# Interface mutations in a nanobody designed against an OmpR family response regulator

The target was a DNA-binding response regulator of the OmpR family from Propionibacteriales, and the sequence used may represent a single domain of it.

Target sequence: MAQVLVVEDEAKIGALLSSALEANGSGVTWCRDGRAALSAVNARAFDLALLDLGLPDVDGIEVCRLLKRRQPQCVVVVLTARRDEMDVIEGLSRGRTTT

Starting nanobody (VHH) sequence: DVQLVESGGGLVQPGGSLRLSCAASGDGFEDYVMGWYRQAPGKQRELVATINPLGLTDYADSVKGRFTISRDNAKNTVYLQMNSLRPEDTAVYYCNAHLSFWNGEEKNYWGQGTLVTVSS

Structure prediction before any mutation:
Amino acid sequence: MAQVLVVEDEAKIGALLSSALEANGSGVTWCRDGRAALSAVNARAFDLALLDLGLPDVDGIEVCRLLKRRQPQCVVVVLTARRDEMDVIEGLSRGRTTT
Amino acid sequence: DVQLVESGGGLVQPGGSLRLSCAASGDGFEDYVMGWYRQAPGKQRELVATINPLGLTDYADSVKGRFTISRDNAKNTVYLQMNSLRPEDTAVYYCNAHLSFWNGEEKNYWGQGTLVTVSS
Repeated sequence: MAQVLVVEDEAKIGALLSSALEANGSGVTWCRDGRAALSAVNARAFDLALLDLGLPDVDGIEVCRLLKRRQPQCVVVVLTARRDEMDVIEGLSRGRTTT
Repeated sequence: DVQLVESGGGLVQPGGSLRLSCAASGDGFEDYVMGWYRQAPGKQRELVATINPLGLTDYADSVKGRFTISRDNAKNTVYLQMNSLRPEDTAVYYCNAHLSFWNGEEKNYWGQGTLVTVSS
């Protein structure tokens, strides 16, 4: 089961991303700020991270650098706009409906 | 392994200021949670301040607004700026470097301490 980190401070978007990933058989850890993301990175390995740069406590670029350094196997996808987040959600939902 | 060397302690009058430095040697400084702890005579060691790899800080309530922790990853150094010092701040101050891994491994290193005395 793929382990996915979602770093997203907006509750609606984080919930939609988590639901779509879980529906596609992923294990999801959802963090709403950089402090939580650091704790998650220390607690488990991830295969994929979806990262919103607009975090309330740090520049999300710093979380990205941490992830690449601490877990070089983790694929990091930076979500710079709400459209990027919705495109990911729609892609995962389409994959689920074909199974 | 990481070795930590504190400096900057001394005698200061109430209301004065000191800046502590902790020089780290070894690899991976930027990945550690760095911290300052203190131990007054006859008391347990207590947390003063921490700064994590993202630069986020935490402070004990007793030092908030007076002490500032900072780190310089290029120099492998962490600082504690102590302002408005009080007699109750008198203690040996220790630098700490802590890193946990998801597999349960921990790395935890301590300096030898630097004495801060706040007295008239």

The site spanned two target helices and their adjoining loops, where a hydrophobic patch of Leu38, Val58, Val63 and Leu66 was bordered by Arg35, Arg69 and Arg70. The nanobody engaged it through all three complementarity-determining regions (CDRs). Residues are numbered sequentially along each chain, without an antibody numbering scheme.

All structures and binding outcomes were computed, reflecting the quality of modelled interfaces, and none was tested by experiment. Each design was made from the best design so far, initially the starting nanobody, and compared with it. Mutations were carried forward only where stated.

(1) The CDR3 mutation F101D was predicted to weaken binding greatly. Phe101 had made only glancing contact with target Asn42, yet the aspartate variant could not be placed reliably on the target. So slight a contact does not explain the loss, although the aromatic ring may have helped to shape the loop.

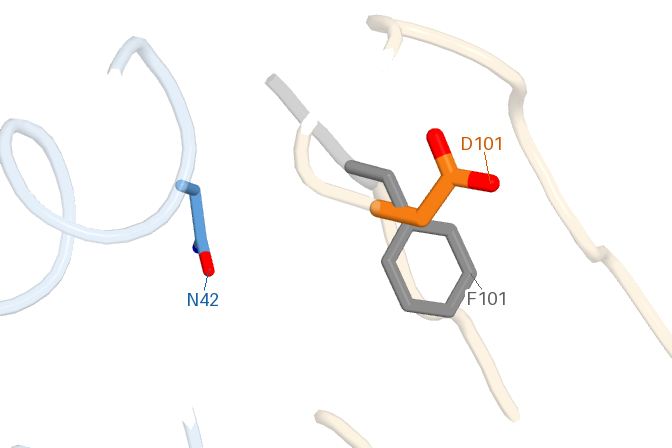
F101D overlaid on the earlier pose beside Asn42, with the old side chain in gray, the new one in orange and the target residue in blue. In every panel, a dashed line is a polar contact in that particular model; the text counts only contacts that most of the models share.

(2) Together, D31N in CDR1 and S100R in CDR3 were computed to be highly unfavorable. Asp31 had formed a salt bridge with target Arg69 and rested against Arg70, while Ser100 had grazed Asn42 and Arg70. No dependable binding mode remained. Removing a negative charge and adding a positive one near these arginines could both have hurt, but the effects could not be separated.

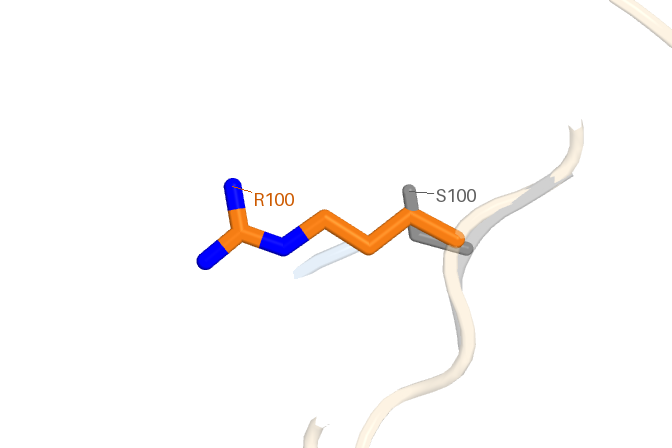
S100R, with the variant superimposed on the earlier pose.

(3) With L54I in CDR2, the nanobody was predicted to bind more weakly. Leu54 had reached across both target helices, contacting Gly34, Glu62, Val63 and Leu66, whereas the contacts of isoleucine were uncertain. The two side chains are alike in size and hydrophobicity, so the result suggested sensitivity to shape, since isoleucine branches closer to the backbone.

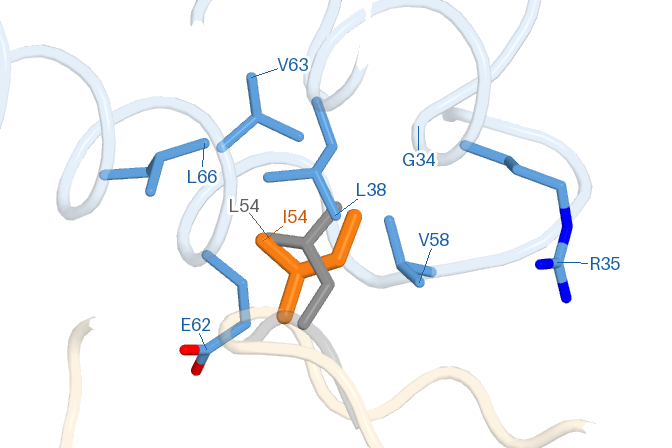
L54I among target residues including Gly34, Leu38, Glu62, Val63 and Leu66.

(4) W102V, in CDR3, was predicted to destabilize the complex. Trp102 had lain against target Ala43 and Arg44, with a main-chain hydrogen bond to the backbone of Asn42. The valine variant had no well-defined position. Valine can in principle make the same hydrogen bond, so the loss of broad aromatic surface was the likelier cause.

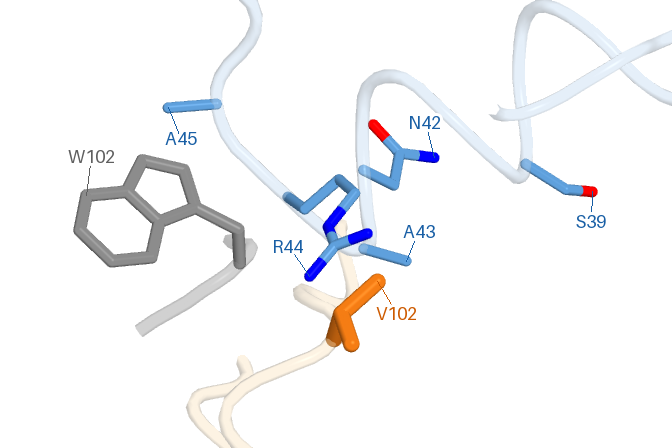
W102V overlaid on the earlier pose, near target Asn42, Ala43, Arg44 and Ala45.

(5) The mutation D31E was predicted to be severely damaging. Aspartate had paired with target Arg69 and contacted Arg70, but with glutamate the arrangement of the complex became uncertain. Because the charge was preserved and only a methylene group added, the exact placement of the carboxylate appeared to matter.

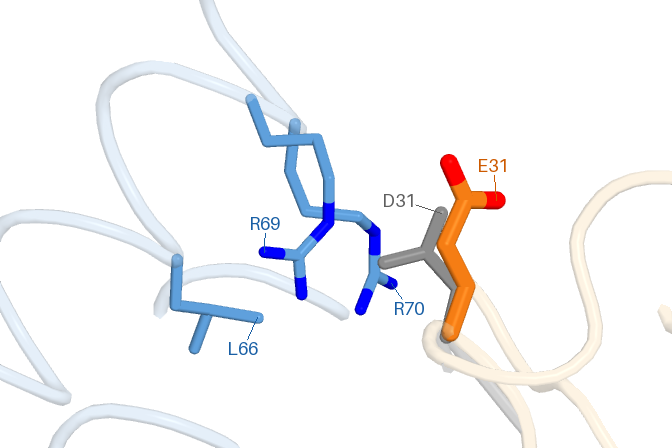
D31E superimposed on the earlier pose, with target Leu66, Arg69 and Arg70.

(6) A design combining L54D and L56P in CDR2 was predicted to bind far more weakly. Leu54 had occupied the hydrophobic patch, and Leu56 had lain along target Arg35, Asp57 and Val58. Neither replacement could be located with confidence. Aspartate would bring charge into a nonpolar site near target Glu62, and proline would constrain the backbone, so either might have been responsible.

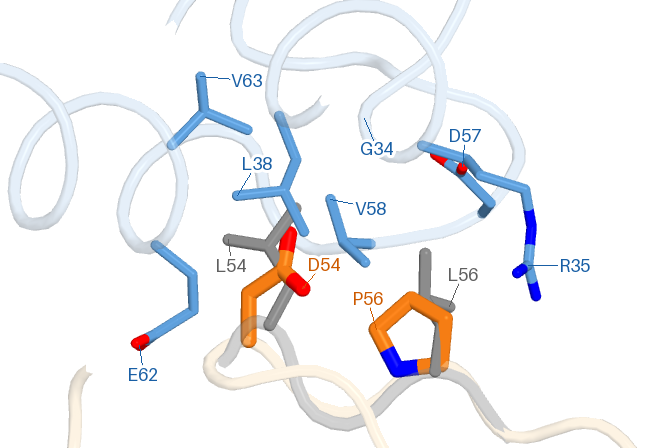
L54D and L56P on the earlier pose, with target residues including Arg35, Val58, Glu62 and Val63.

(7) P53L, also in CDR2, was computed to be unfavorable. Pro53 had sat against target Leu38, and the leucine variant gave no trustworthy model of the complex. Although leucine suits a nonpolar neighbor, the compact, rigid proline ring may have fitted the space better or held the adjacent Leu54 in position.

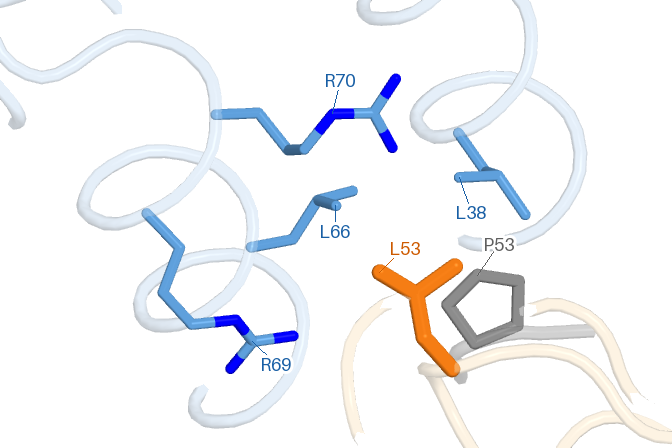
P53L near target Leu38, Leu66, Arg69 and Arg70.

(8) Introducing D31W was predicted to destabilize the complex substantially. The contacts of Asp31 with target Arg69 and Arg70 gave way to an unresolved interface. Tryptophan is bulky and cannot form a salt bridge, which fitted the inference that this position needed a short acidic side chain.

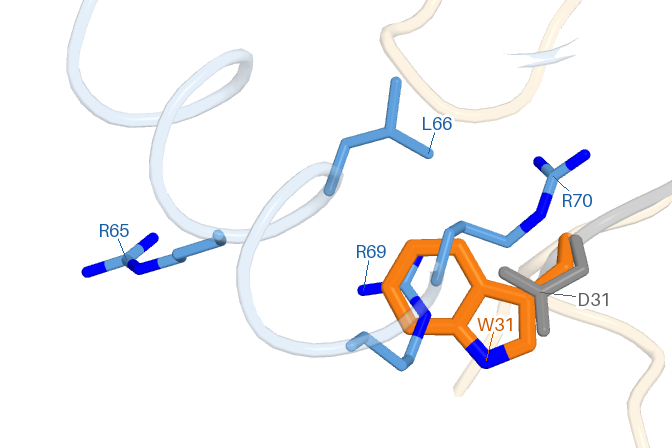
D31W overlaid on the earlier pose, with target Arg65, Leu66, Arg69 and Arg70.

(9) In CDR2, N52K was predicted to weaken binding sharply. Asn52 had rested against target Leu38, and no reliable placement was found after the mutation. A long, positively charged lysine was probably a poor match for that nonpolar residue and for target Arg35 nearby.

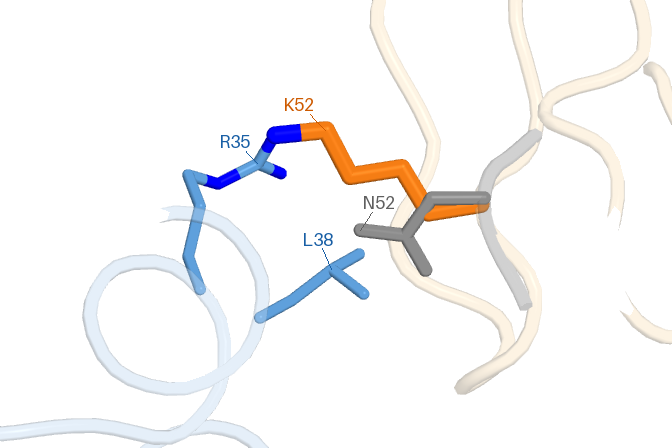
N52K superimposed on the earlier pose, beside target Arg35 and Leu38.

(10) D58P, at the end of CDR2, was computed to be strongly unfavorable. The nanobody's Asp58 had formed a salt bridge with target Arg35, while the proline variant lacked a credible bound orientation. Proline both removes the charge and restricts the backbone, and either effect could have contributed.

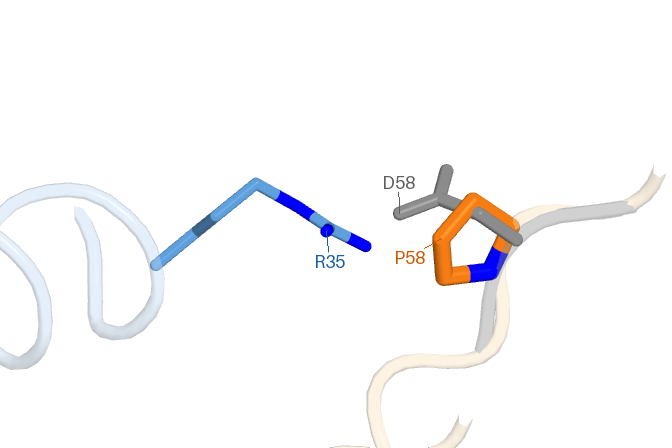
D58P on the earlier pose, next to target Arg35.

(11) The CDR1 pair E30I and V33D was predicted to strengthen binding greatly, and this became the best design so far. Ile30 still lay against target Arg69 but gave up the salt bridge that Glu30 had made with it. Asp33 brushed target Leu38, where Val33 had made no persistent contact. Elsewhere, Asp31 gained a hydrogen bond involving the backbone with target Arg70, Pro53 met target Leu66, and Leu54 met target Leu38. The mutated residues' own contacts did little to explain the gain, which may have come from closer seating of CDR1 and CDR2. Neither mutation could be credited alone, and both were carried forward.

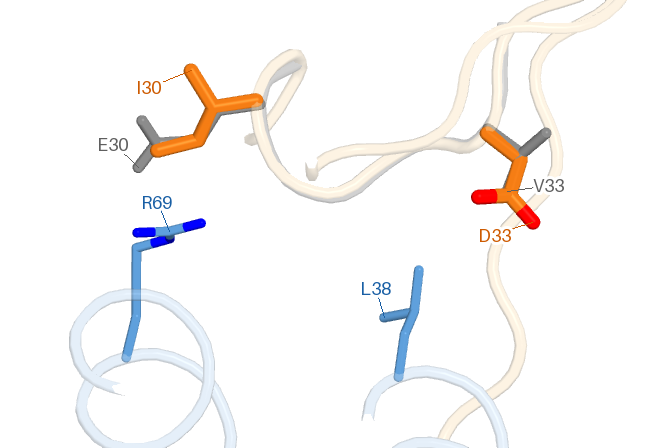
E30I and V33D with target Leu38 and Arg69.

(12) On this new background, N52L with W102F was predicted to be very damaging. Asn52 had contacted target Leu38, while Trp102 had kept its backbone hydrogen bond to Asn42 and lain against Arg44, Ala45 and Gln71. The double mutant could not be positioned with any certainty. Leucine may have disturbed CDR2, or phenylalanine may have covered the target loop less well, but neither was tested alone.

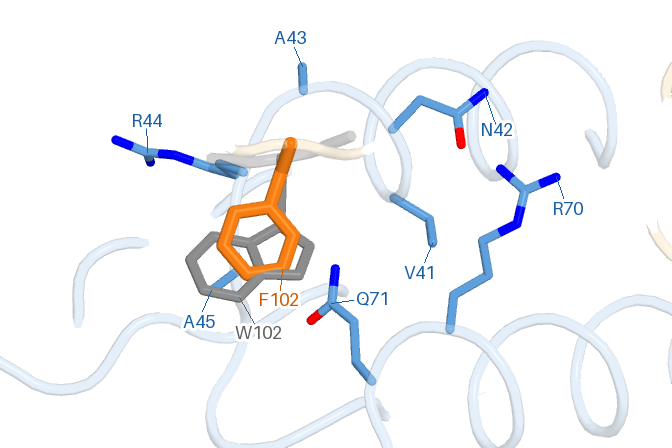
W102F among target residues including Asn42, Arg44, Ala45 and Gln71.

(13) The L56F design was predicted to bind much more weakly. Leu56 had fitted against target Arg35, Asp57 and Val58, and no dependable contacts could be assigned to phenylalanine. Hydrophobicity alone seemed insufficient, perhaps because a large flat ring did not fit where the branched leucine had.

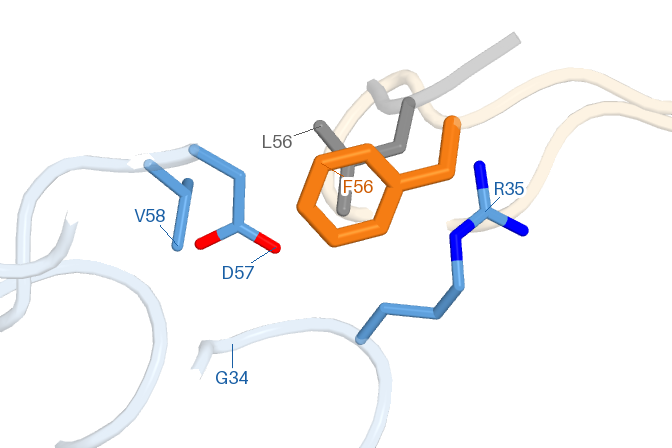
L56F beside target Gly34, Arg35, Asp57 and Val58.

(14) D31S was computed to be markedly unfavorable. In the best design so far, Asp31 formed salt bridges with target Arg69 and Arg70, along with the backbone hydrogen bond to Arg70. Serine left the binding mode undetermined. Like asparagine earlier, it offered polarity without charge, which was probably inadequate beside these arginines.

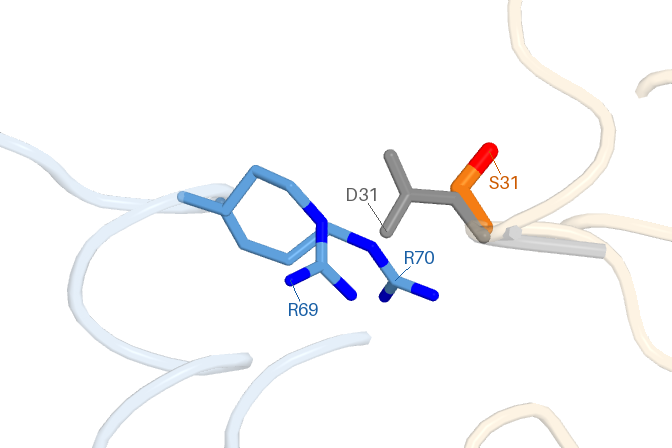
D31S overlaid on the earlier pose, with target Arg69 and Arg70.

(15) Combining D31K with F101M was predicted to destabilize the complex severely. Asp31 had engaged target Arg69 and Arg70, and Phe101 had only skimmed Asn42. No convincing complex emerged for the variant. Repulsion between lysine and the arginines would agree with the other results at position 31, although a contribution from methionine could not be excluded.

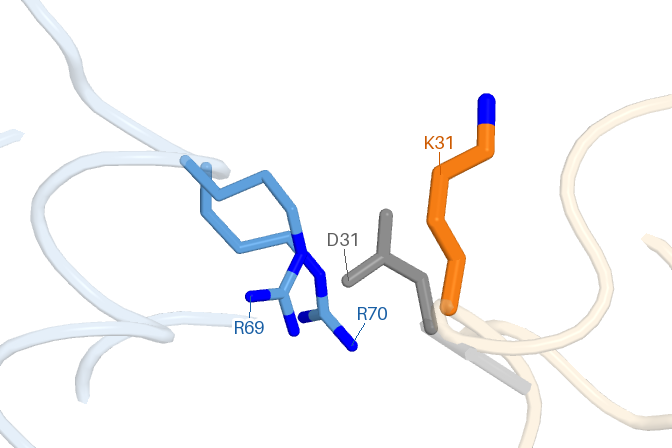
D31K superimposed on the earlier pose, beside target Arg69 and Arg70.

(16) P53F was predicted to weaken binding considerably. Pro53 had by now been in contact with both Leu38 and Leu66 of the target, whereas the phenylalanine variant had no reliable orientation. As with leucine, a larger hydrophobic residue may have crowded the patch or relaxed a turn that proline had maintained.

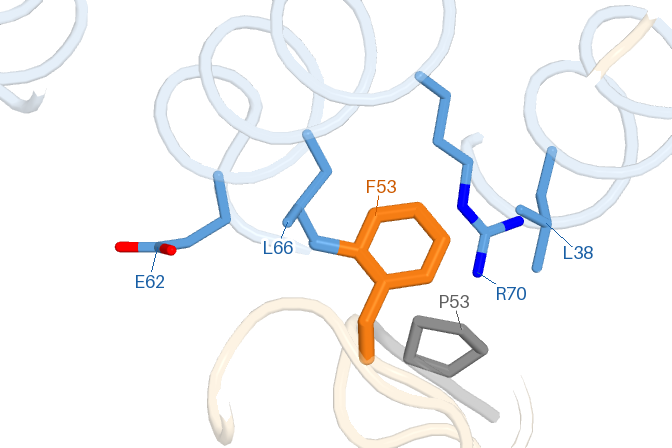
P53F near target Leu38, Glu62, Leu66 and Arg70.

(17) The mutation L56Y was predicted to be highly damaging. Leucine's contacts with target Arg35, Asp57 and Val58 were again replaced by an ill-defined interface. The tyrosine hydroxyl brought no rescue despite the polar neighbors, supporting the inference that aromatic rings were the wrong shape for this position.

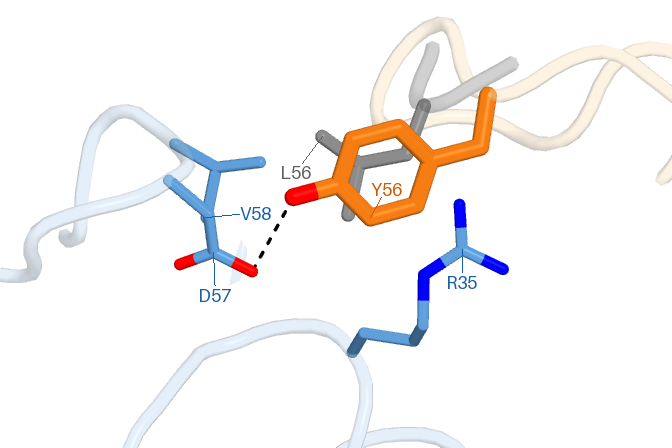
L56Y with target Arg35, Asp57 and Val58.

(18) With W102Y, the nanobody was predicted to bind more tightly, and the mutation was carried forward into the best design so far. Tyr102 preserved the backbone hydrogen bond to target Asn42 and the contacts with Arg44, Ala45 and Gln71, while also settling against Asn42 and Ala43. Its smaller ring may have followed this surface more closely than tryptophan, while supplying the aromatic face that valine lacked. The role of the hydroxyl remained open, since phenylalanine had been tried only alongside N52L.

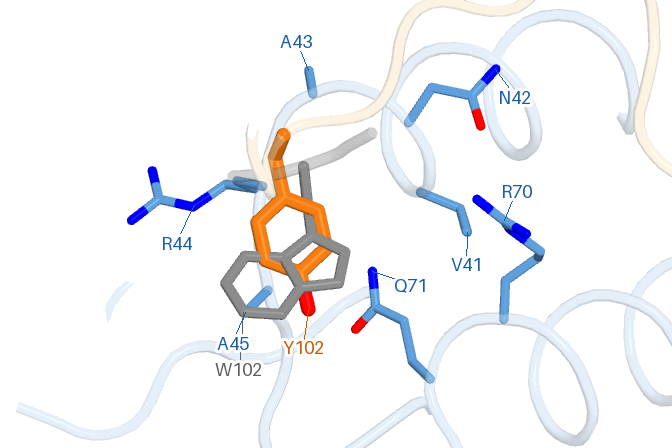
W102Y among target residues including Asn42, Ala43, Arg44, Ala45 and Gln71.

(19) I30E together with S100Q was computed to be very unfavorable. Ile30 had lain against target Arg69, whereas Glu30 made only marginal contact with Arg65 and Arg69. Gln100 grazed target Asn42, as serine had, and also Arg70. Although the nanobody's Leu99 gained contact with Arg70, Asp31 lost its packing and salt bridge there, and Tyr102 lost its backbone hydrogen bond to Asn42. These indirect losses plausibly explained the outcome, but could not be assigned to either mutation.

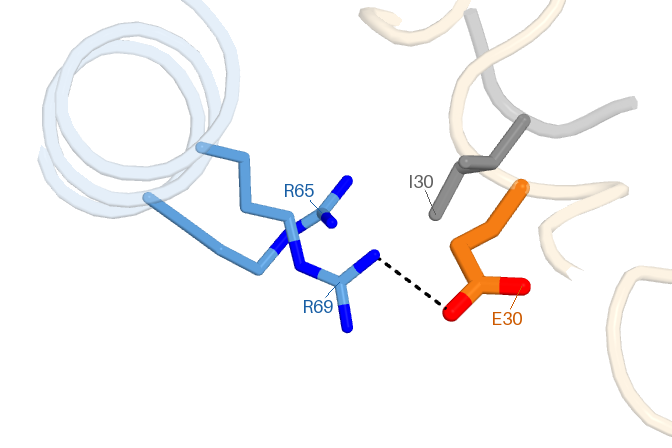
I30E beside target Arg65 and Arg69.

The best design overall was design 18, which carried E30I, V33D and W102Y. Its interface was modelled with confidence, and it was predicted to bind far more tightly than the starting nanobody.

Final sequence: DVQLVESGGGLVQPGGSLRLSCAASGDGFIDYDMGWYRQAPGKQRELVATINPLGLTDYADSVKGRFTISRDNAKNTVYLQMNSLRPEDTAVYYCNAHLSFYNGEEKNYWGQGTLVTVSS

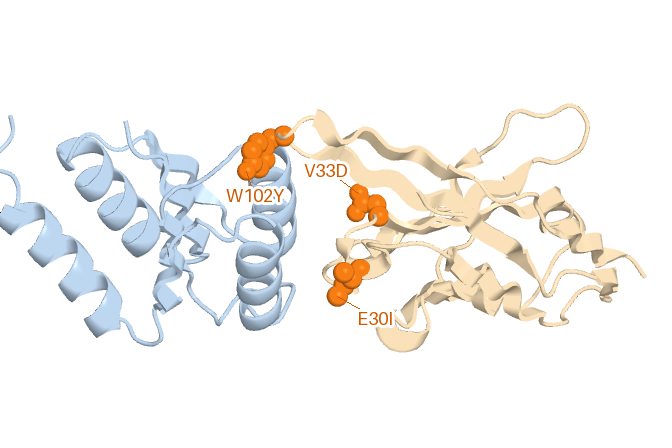
The whole final complex, with the target in pale blue, the nanobody in pale orange and the side chains that differ from the start as orange spheres.

Taken together, the predictions favored a closely fitted hydrophobic center with acidic residues on its flanks. At the center, they preferred leucine at nanobody position 54, spanning the target helices, and at position 56, beside target Arg35 and Asp57, with Asn52 and the compact Pro53 against target Leu38. On the flanks, they favored aspartate specifically at position 31, facing target Arg69 and Arg70, and retention of Asp58 opposite target Arg35. Ile30 and Asp33 were supported only as a pair.

In CDR3, the predictions favored an aromatic residue at position 102, with tyrosine the best of those tried, and its backbone hydrogen bonded to target Asn42. They also favored keeping Phe101, which in the final model lay against target Val41, Asn42 and Arg70. That model further showed a salt bridge from Glu105 to target Arg70 and a backbone hydrogen bond between Thr57 and target Arg35, neither probed by mutation.

The predictions argued against altering the charge or length of Asp31, enlarging Pro53, changing the branching of Leu54, or placing aromatic rings at position 56, lysine at 52, proline at 58 or aspartate at 101. Larger residues at position 100 were also suspect, though seen only in double mutants. Even conservative substitutions were computed to be costly on this surface, suggesting that a binder must match its shape as well as its chemistry.